Mutations in a nanobody directed at a YPEB domain-containing protein

The target was a peptidase propeptide and YPEB domain-containing protein from Thorsellia, possibly a single domain of it. The site spanned a helix, neighbouring strands and a loop, mixing charged and hydrophobic side chains. All structures and binding effects described here were computed, and none should be taken as an experimental result.

Target sequence: MKTQFFPMLLVASLSILLPNTEVFAKKSEQEMVRDAVRRGEILPLKQILELVNAEFDGDIIEIELDEDDDEWVYEIKVLTPQNRILEIEIDARKGRILDVDHK

Starting nanobody (VHH) sequence: EVKLVESGGGLVQPGGSLRLSCAASGSVSSLFAMGWYRQTPGKQRDLVADITTYGSTYYGDSVKGRFTISRDNTKNTVYLQMNSLKPEDTAVYYCYGRVGRSPDYWGQGTQVTVSS

Backbone model:
């Protein structure tokens, strides 16, 4: 009956002392990713890693998937052979590189 | 400021080819990516393809395999090679540039018409 709105980051936080607050079920990050991939809303991680390995030299040292302003974004850190860290943002729906930041 | 100038549009038969060019001038070192959107009357602009300063390319599903984007860094120019053109490709093609995630600069547009 009630429509829960997007964004679809459902946080399961039980607030025991808030009687008029709906309890939101929190999905694990793995469940959210799996569901989004099944619906075709984001690309599988393997495809994203293939893109990064093809375009950038170095070792992938961190992978995060975040929802930001109703967009799914992979944030990937690559340690380059020059011992610098690139932070790469990739549109998870399209596999498009959005930004690269040097650390 | 960045200025973008498109060229290469025109009339072509189905199955034909066209090559669009977009030359960038001004503060071009600030751009992270350049590419193309297209628009048919009454619709919003759709992303066709872009290419980053790292050489990474993206293509919309409807053009993948038929269109190729490339860049000449010495001329600050991007090219869109459009092969196997279909009537559905008829649109105004806009060059664009972005510093971040969203388009920041637009060209004037060039008409591409695919018709017998």
């Amino acid at each position: 009956m009630k429509t829960q709105f997007f964004p679809m980051l459902l946080v399961a936080s039980l607030s025991i002392l808030l009687p008029n607050t709906e309890v939101f079920a929190k999905k694990s990050e793995q469940e959210m990713v799996r569901d989004a991939v099944r619906r075709g809303e984001i690309l599988p991680l393997k495809q994203i890693l293939e893109l990064v390995n093809a375009e950038f030299d170095g070792d992938i040292i961190e992978i995060e998937l975040d929802e930001d302003d109703d967009e799914w974004v992979y944030e990937i850190k690559v340690l380059t052979p020059q011992n610098r860290i690139l932070e790469i943002e990739i549109d998870a729906r399209k596999g498009r590189i959005l930004d690269v930041d040097h650390k | 400021e960045v200025k973008l100038v498109e060229s290469g549009g025109g009339l072509v038969q189905p199955g034909g080819s066209l090559r669009l060019s977009c030359a960038a001038s001004g503060s071009v070192s600030s751009l992270f990516a350049m590419g193309w959107y297209r628009q048919t009357p009454g619709k919003q602009r759709d992303l066709v393809a872009d290419i980053t300063t790292y050489g990474s390319t993206y293509y919309g599903d409807s053009v993948k395999g038929r269109f190729t984007i490339s860049r000449d860094n010495t001329k600050n120019t991007v090219y869109l090679q459009m092969n196997s053109l279909k009537p559905e490709d008829t649109a105004v093609y806009y060059c664009y540039g972005r510093v971040g995630r969203s388009p920041d600069y637009w060209g004037q547009g060039t008409q591409v018409t695919v018709s017998s």

Numbering runs sequentially along each chain, without an antibody scheme. Mutations always refer to the binder. Each design was compared with the parent sequence, the best obtained up to that point, which stayed in place unless a replacement is stated.

Design 1. Thr52Tyr/Ser56Thr altered two CDR2 residues near target Ile97, which Thr52 only grazed and Ser56 rested against. The predicted effect was strongly positive, and this became the parent sequence. Tyr52 lay against target Glu55 and Ile97 and hydrogen-bonded to the Ile97 backbone. Thr56 met target Leu51 and bonded to Glu55, as did the CDR2 backbone, while binder Tyr54 left target Val100 and His102. Anchoring the loop on the helix probably explained the gain, though neither mutation was tested alone.

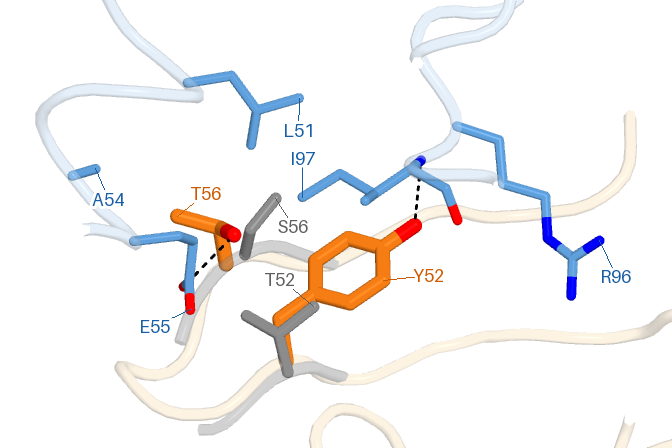
Thr52Tyr/Ser56Thr near target Leu51, Glu55 and Ile97, with old side chains in gray, new ones in orange and target residues in blue. Throughout, dashed lines are the polar contacts of just the one model drawn; the text goes by what most predictions agree on, which may be fewer bonds.

Design 2. Thr56Leu/Arg101Tyr replaced the threonine bonded to target Glu55 and a CDR3 arginine that formed a salt bridge with target Glu89 and touched Asp99. The design ranked far worse. No reliable pose emerged, plausibly because leucine has no hydroxyl and tyrosine no positive charge to offer these acidic residues.

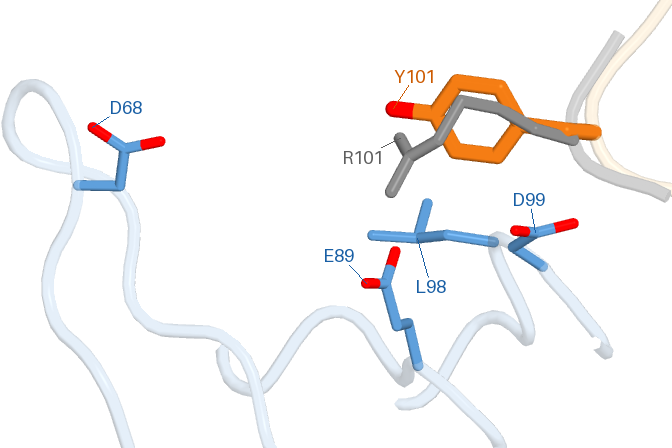
Arg101Tyr with target Asp68, Glu89, Leu98 and Asp99.

Design 3. Arg101Ile changed only the arginine paired with target Glu89 and Asp99. By the model, this design was less likely to bind. Ile101 made just glancing contact with target Asp99 and the salt bridge was gone, suggesting that a short hydrocarbon side chain suited this acidic patch poorly.

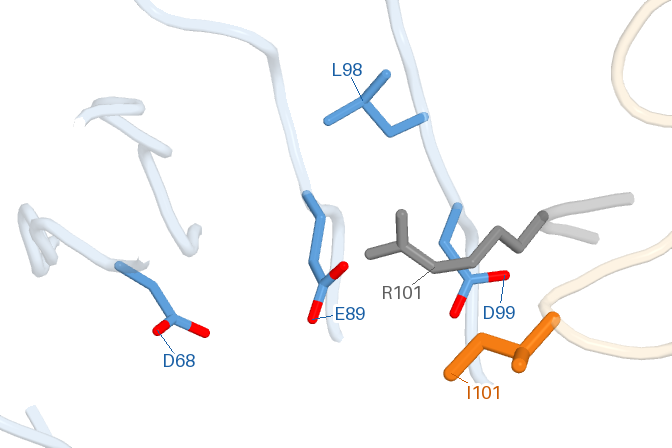
Arg101Ile with target Asp68, Glu89, Leu98 and Asp99.

Design 4. In Gly55Tyr/Arg98Trp, the CDR2 glycine had bonded to target Glu55 through its backbone. The CDR3 arginine had bonded to the backbone of target Ile97 and Leu98, despite sitting near the like charge of target Arg96. The predicted effect was negative. Tyr55 kept the backbone bond and Trp98 lay across target Ile97, Leu98 and Asp99, but binder Arg101 lost its bridge to Glu89. The added hydrophobic contact may not have repaid the lost polar interactions.

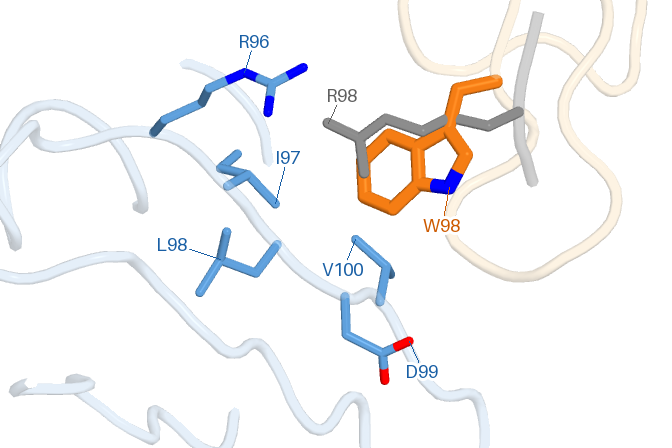
Arg98Trp beside target Arg96 through Val100.

Design 5. Thr56Val/Tyr58Asn changed the threonine at target Leu51 and Glu55 and a CDR2 tyrosine resting on target Lys94 and Arg96. This pair ranked far below the parent sequence, and the model could not place it with confidence. Valine resembles threonine without its hydroxyl, and asparagine offers no ring to long basic side chains, so either loss could have mattered.

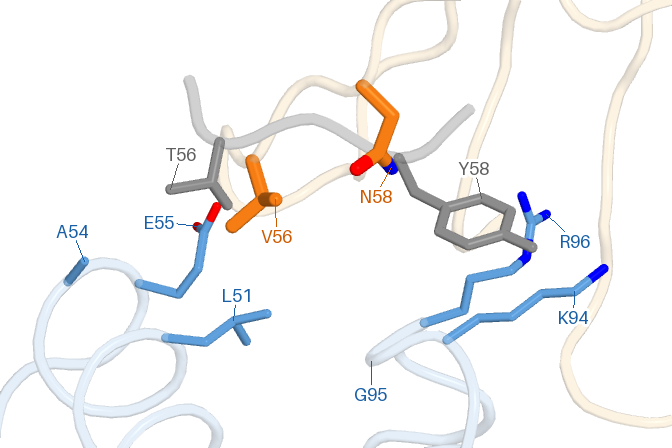
Thr56Val/Tyr58Asn near target Leu51, Glu55, Lys94 and Arg96.

Design 6. Tyr54Asn replaced a CDR2 residue that leaned on target Glu55 and bonded to it through the backbone. The model made binding much less likely. Yet Asn54 kept both interactions and added a hydrogen bond to the Glu55 backbone, so the contacts did not explain the result.

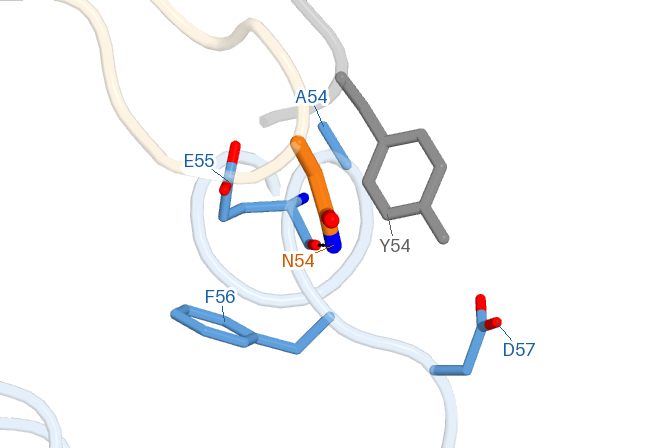
Tyr54Asn beside target Ala54, Glu55, Phe56 and Asp57.

Design 7. Asp50Tyr/Tyr52Arg exchanged the CDR2 aspartate that formed a salt bridge with target Arg96 and the tyrosine lying against target Glu55 and Ile97. A large negative effect was predicted, with no dependable pose. Removing an acid and adding a base near target Arg96 may have been electrostatically unfavorable, besides costing the aromatic contact at Ile97.

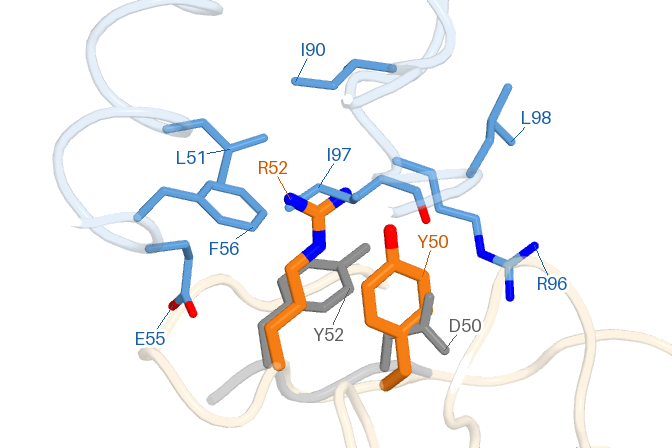
Asp50Tyr/Tyr52Arg near target Glu55, Arg96 and Ile97.

Design 8. Tyr52Thr/Thr53Ser restored the original residue in place of the tyrosine at target Glu55 and Ile97, and trimmed a neighbour whose backbone bonded to Glu55. It ranked much worse. The pose shifted, Thr52 scarcely reached target Ile97, and binder residues 53 to 55 released Glu55 as Tyr54 returned to target Val100 and His102. This resemblance to the starting complex suggested that Tyr52 held CDR2 against the helix, although Ser53 may have contributed.

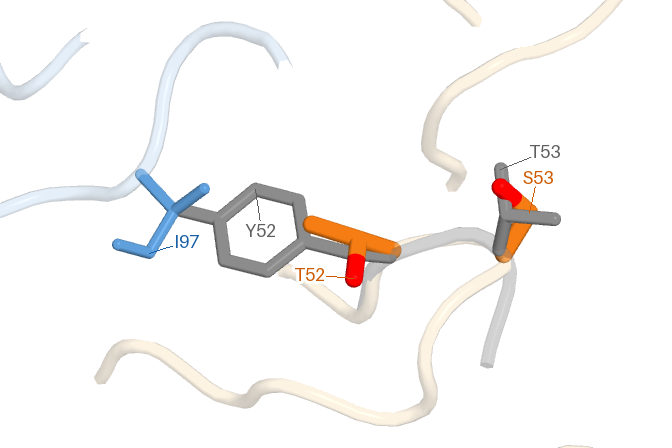
Tyr52Thr/Thr53Ser with target Ile97.

Design 9. Phe32Leu changed a CDR1 residue in contact with target Phe56, Ile97 and Val100. The design ranked better and became the parent sequence. Leu32 fitted against target Ile97, Asp99 and Val100, binder Tyr52 reached target Leu51, and binder Arg101 gained contact and a backbone hydrogen bond with target Leu98. A smaller hydrophobic side chain perhaps let the neighbouring loops settle closer.

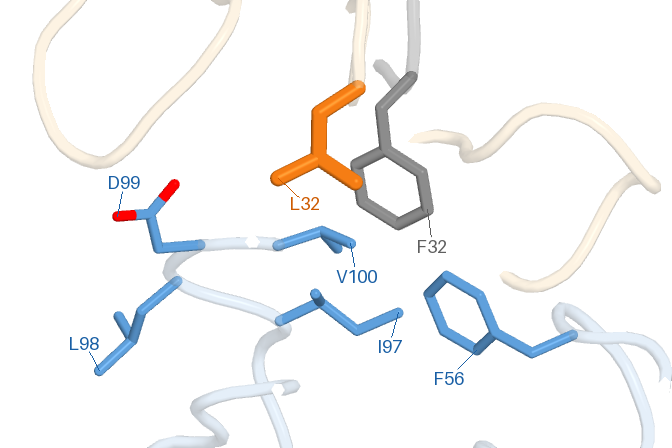
Phe32Leu among target Phe56, Ile97, Asp99 and Val100.

Design 10. Thr53Trp enlarged a CDR2 residue that held target Glu55 through its backbone. The predicted effect was essentially neutral. Trp53 kept that bond and added nothing, consistent with a side chain that played little part in the interface.

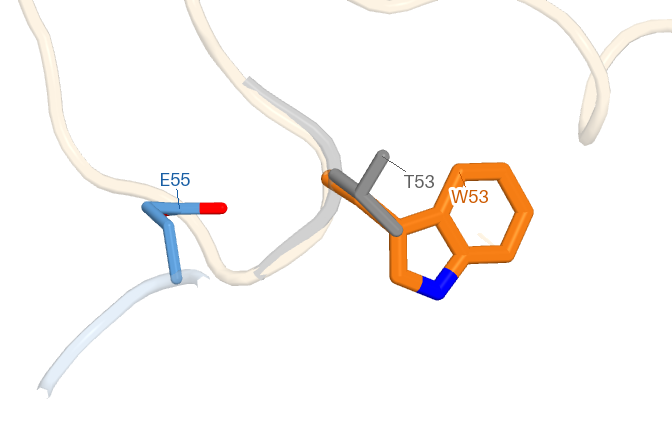
Thr53Trp with target Glu55.

Design 11. Tyr54Gly/Tyr58Trp replaced two CDR2 tyrosines, the first at target Glu55 and the second at target Lys94 and Arg96. By the model, this design was more likely to bind, and it was carried forward as the parent sequence. Gly54 retained the backbone bond to Glu55, while Trp58 covered both basic residues and hydrogen-bonded to the Lys94 backbone. Binder Thr56 moved from target Leu51 to Ala54. Either glycine's conformational freedom or the new indole bond could have helped, and a ring at binder position 54 was evidently dispensable.

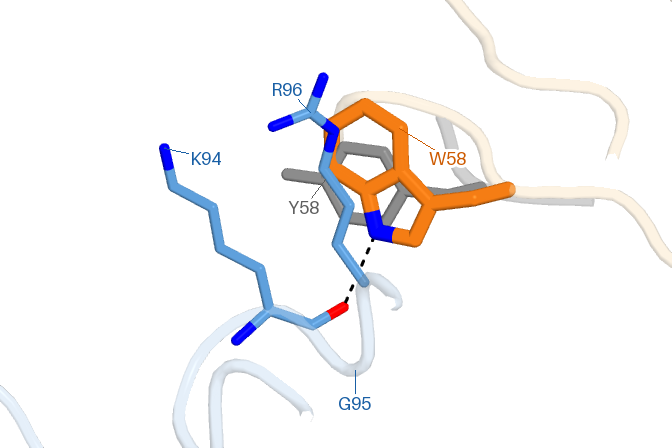
Tyr58Trp beside target Lys94, Gly95 and Arg96.

Design 12. Asp50Ser/Arg101Asp changed the aspartate paired with target Arg96 and the arginine that now bridged target Glu71 and Glu89. The ranking fell steeply, and the pose became uncertain. The likely reason was charge: Ser50 could form no salt bridge, and Asp101 would face an acidic patch.

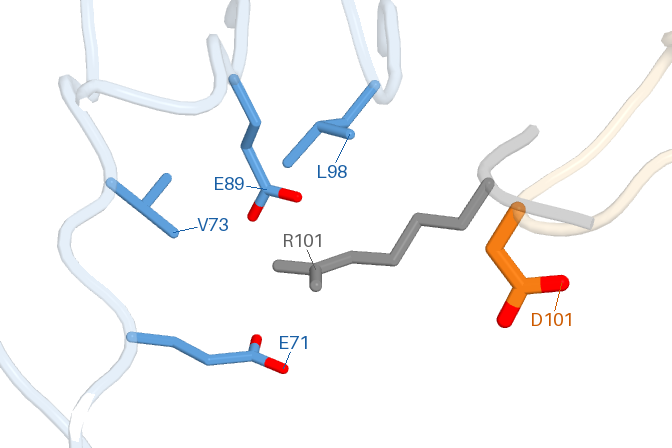
Arg101Asp near target Glu71, Val73, Glu89 and Leu98.

Design 13. Leu32Ile/Arg101Tyr replaced the leucine at target Ile97, Asp99 and Val100 and the arginine at target Glu71, Glu89 and Leu98. The predicted effect was strongly negative. Ile32 lost Ile97, while Tyr101 stayed against Leu98 and hydrogen-bonded to Glu89. That neutral bond was probably a poor substitute for the salt bridges, in keeping with Design 3.

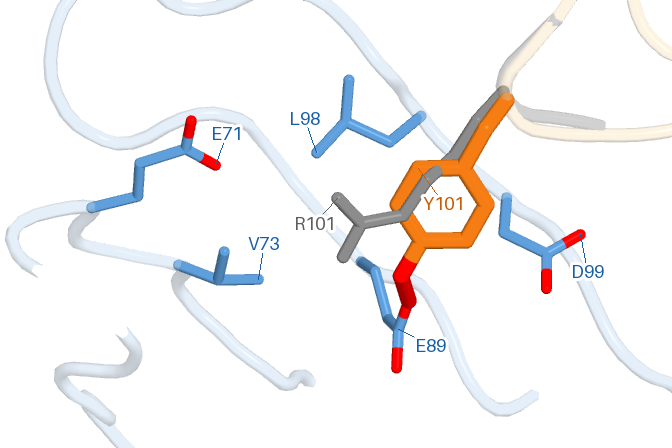
Arg101Tyr with target Glu71, Glu89, Leu98 and Asp99.

Design 14. Asp50Glu/Arg98Lys preserved the charges of the aspartate paired with target Arg96 and the arginine bonded to the backbone of target Ile97 and Leu98. The design was far less likely to bind, according to the model. Glu50 kept the salt bridge, but Lys98 bonded only to Ile97, and binder Tyr96 lost its hydrogen bond to target Arg96. Side-chain length and hydrogen-bond geometry thus seemed to matter beyond charge, at one position or both.

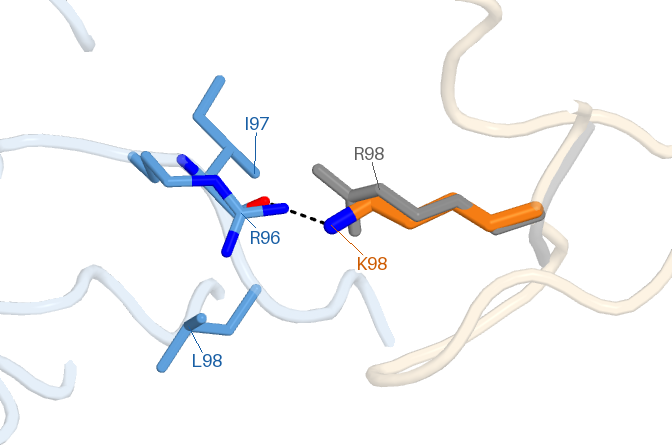
Arg98Lys beside target Arg96, Ile97 and Leu98.

Design 15. Leu32Ile/Trp58Tyr changed the leucine at target Ile97, Asp99 and Val100 and the tryptophan at target Lys94 and Arg96. It ranked about level with the parent sequence. Ile32 again lost Ile97, and Tyr58 covered both basic residues without the backbone bond. Unless the effects cancelled, both mutations were tolerated, which pointed to Arg101Tyr as the main liability in Design 13 and cast doubt on Trp58 as the source of the gain in Design 11.

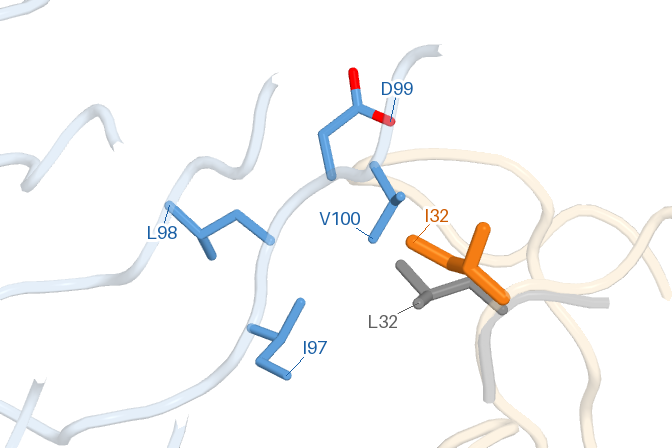
Leu32Ile beside target Ile97, Leu98, Asp99 and Val100.

Design 16. Trp58Glu/Gly100Val replaced the tryptophan at target Lys94 and Arg96 and a CDR3 glycine that lightly brushed target Leu98 and Asp99. The outcome was a much worse ranking, without a credible pose. Glutamate complemented the basic residues in charge but lacked a broad ring, and valine may have crowded or strained CDR3. The two effects could not be separated.

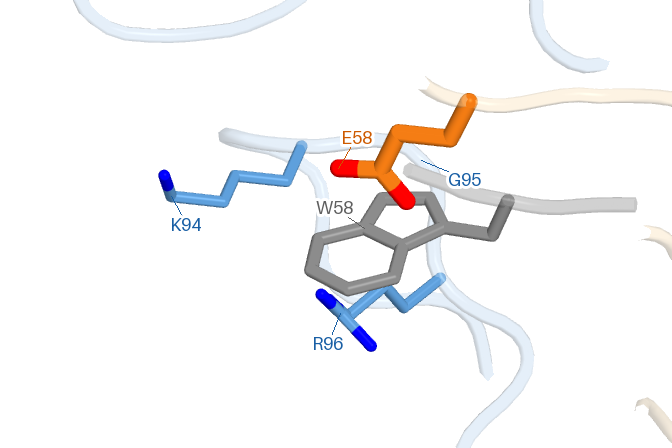
Trp58Glu beside target Lys94, Gly95 and Arg96.

The best overall was Design 11, carrying Phe32Leu/Thr52Tyr/Tyr54Gly/Ser56Thr/Tyr58Trp. It ranked far better than the starting nanobody, and its interface was predicted with confidence.

Final sequence: EVKLVESGGGLVQPGGSLRLSCAASGSVSSLLAMGWYRQTPGKQRDLVADIYTGGTTWYGDSVKGRFTISRDNTKNTVYLQMNSLKPEDTAVYYCYGRVGRSPDYWGQGTQVTVSS

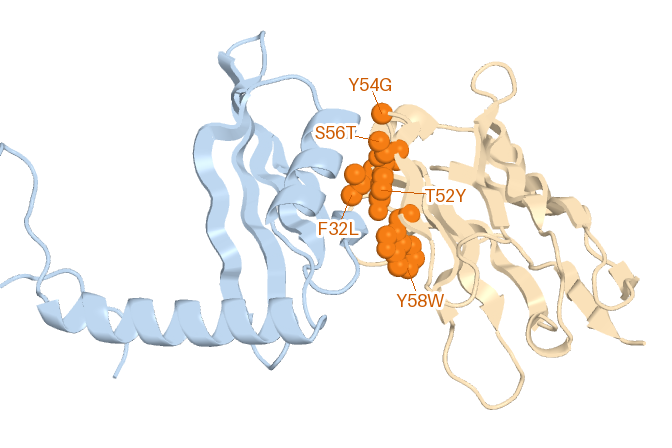
The final complex, with the target in pale blue, the binder in pale orange and side chains differing from the start as orange spheres.

The predictions favored a binder that gripped target Glu55 with the CDR2 backbone and the hydroxyl of Thr56, while Tyr52 spanned Glu55 and Ile97. They also favored an aliphatic residue at binder position 32 against target Val100, and tyrosine or tryptophan at position 58 over target Lys94 and Arg96. Binder position 53 accepted a bulky side chain, and position 54 accommodated glycine but fared poorly with asparagine.

Around these contacts, the model preferred binder Asp50 opposite target Arg96, binder Arg98 along the backbone of target Ile97 and Leu98, and binder Arg101 at target Glu71 and Glu89. The clearest change to avoid was loss of the positive charge at binder position 101. Replacing Asp50, Tyr52, Thr56 or Arg98, or removing the ring at position 58, was also disfavored, although that evidence came only from paired mutations.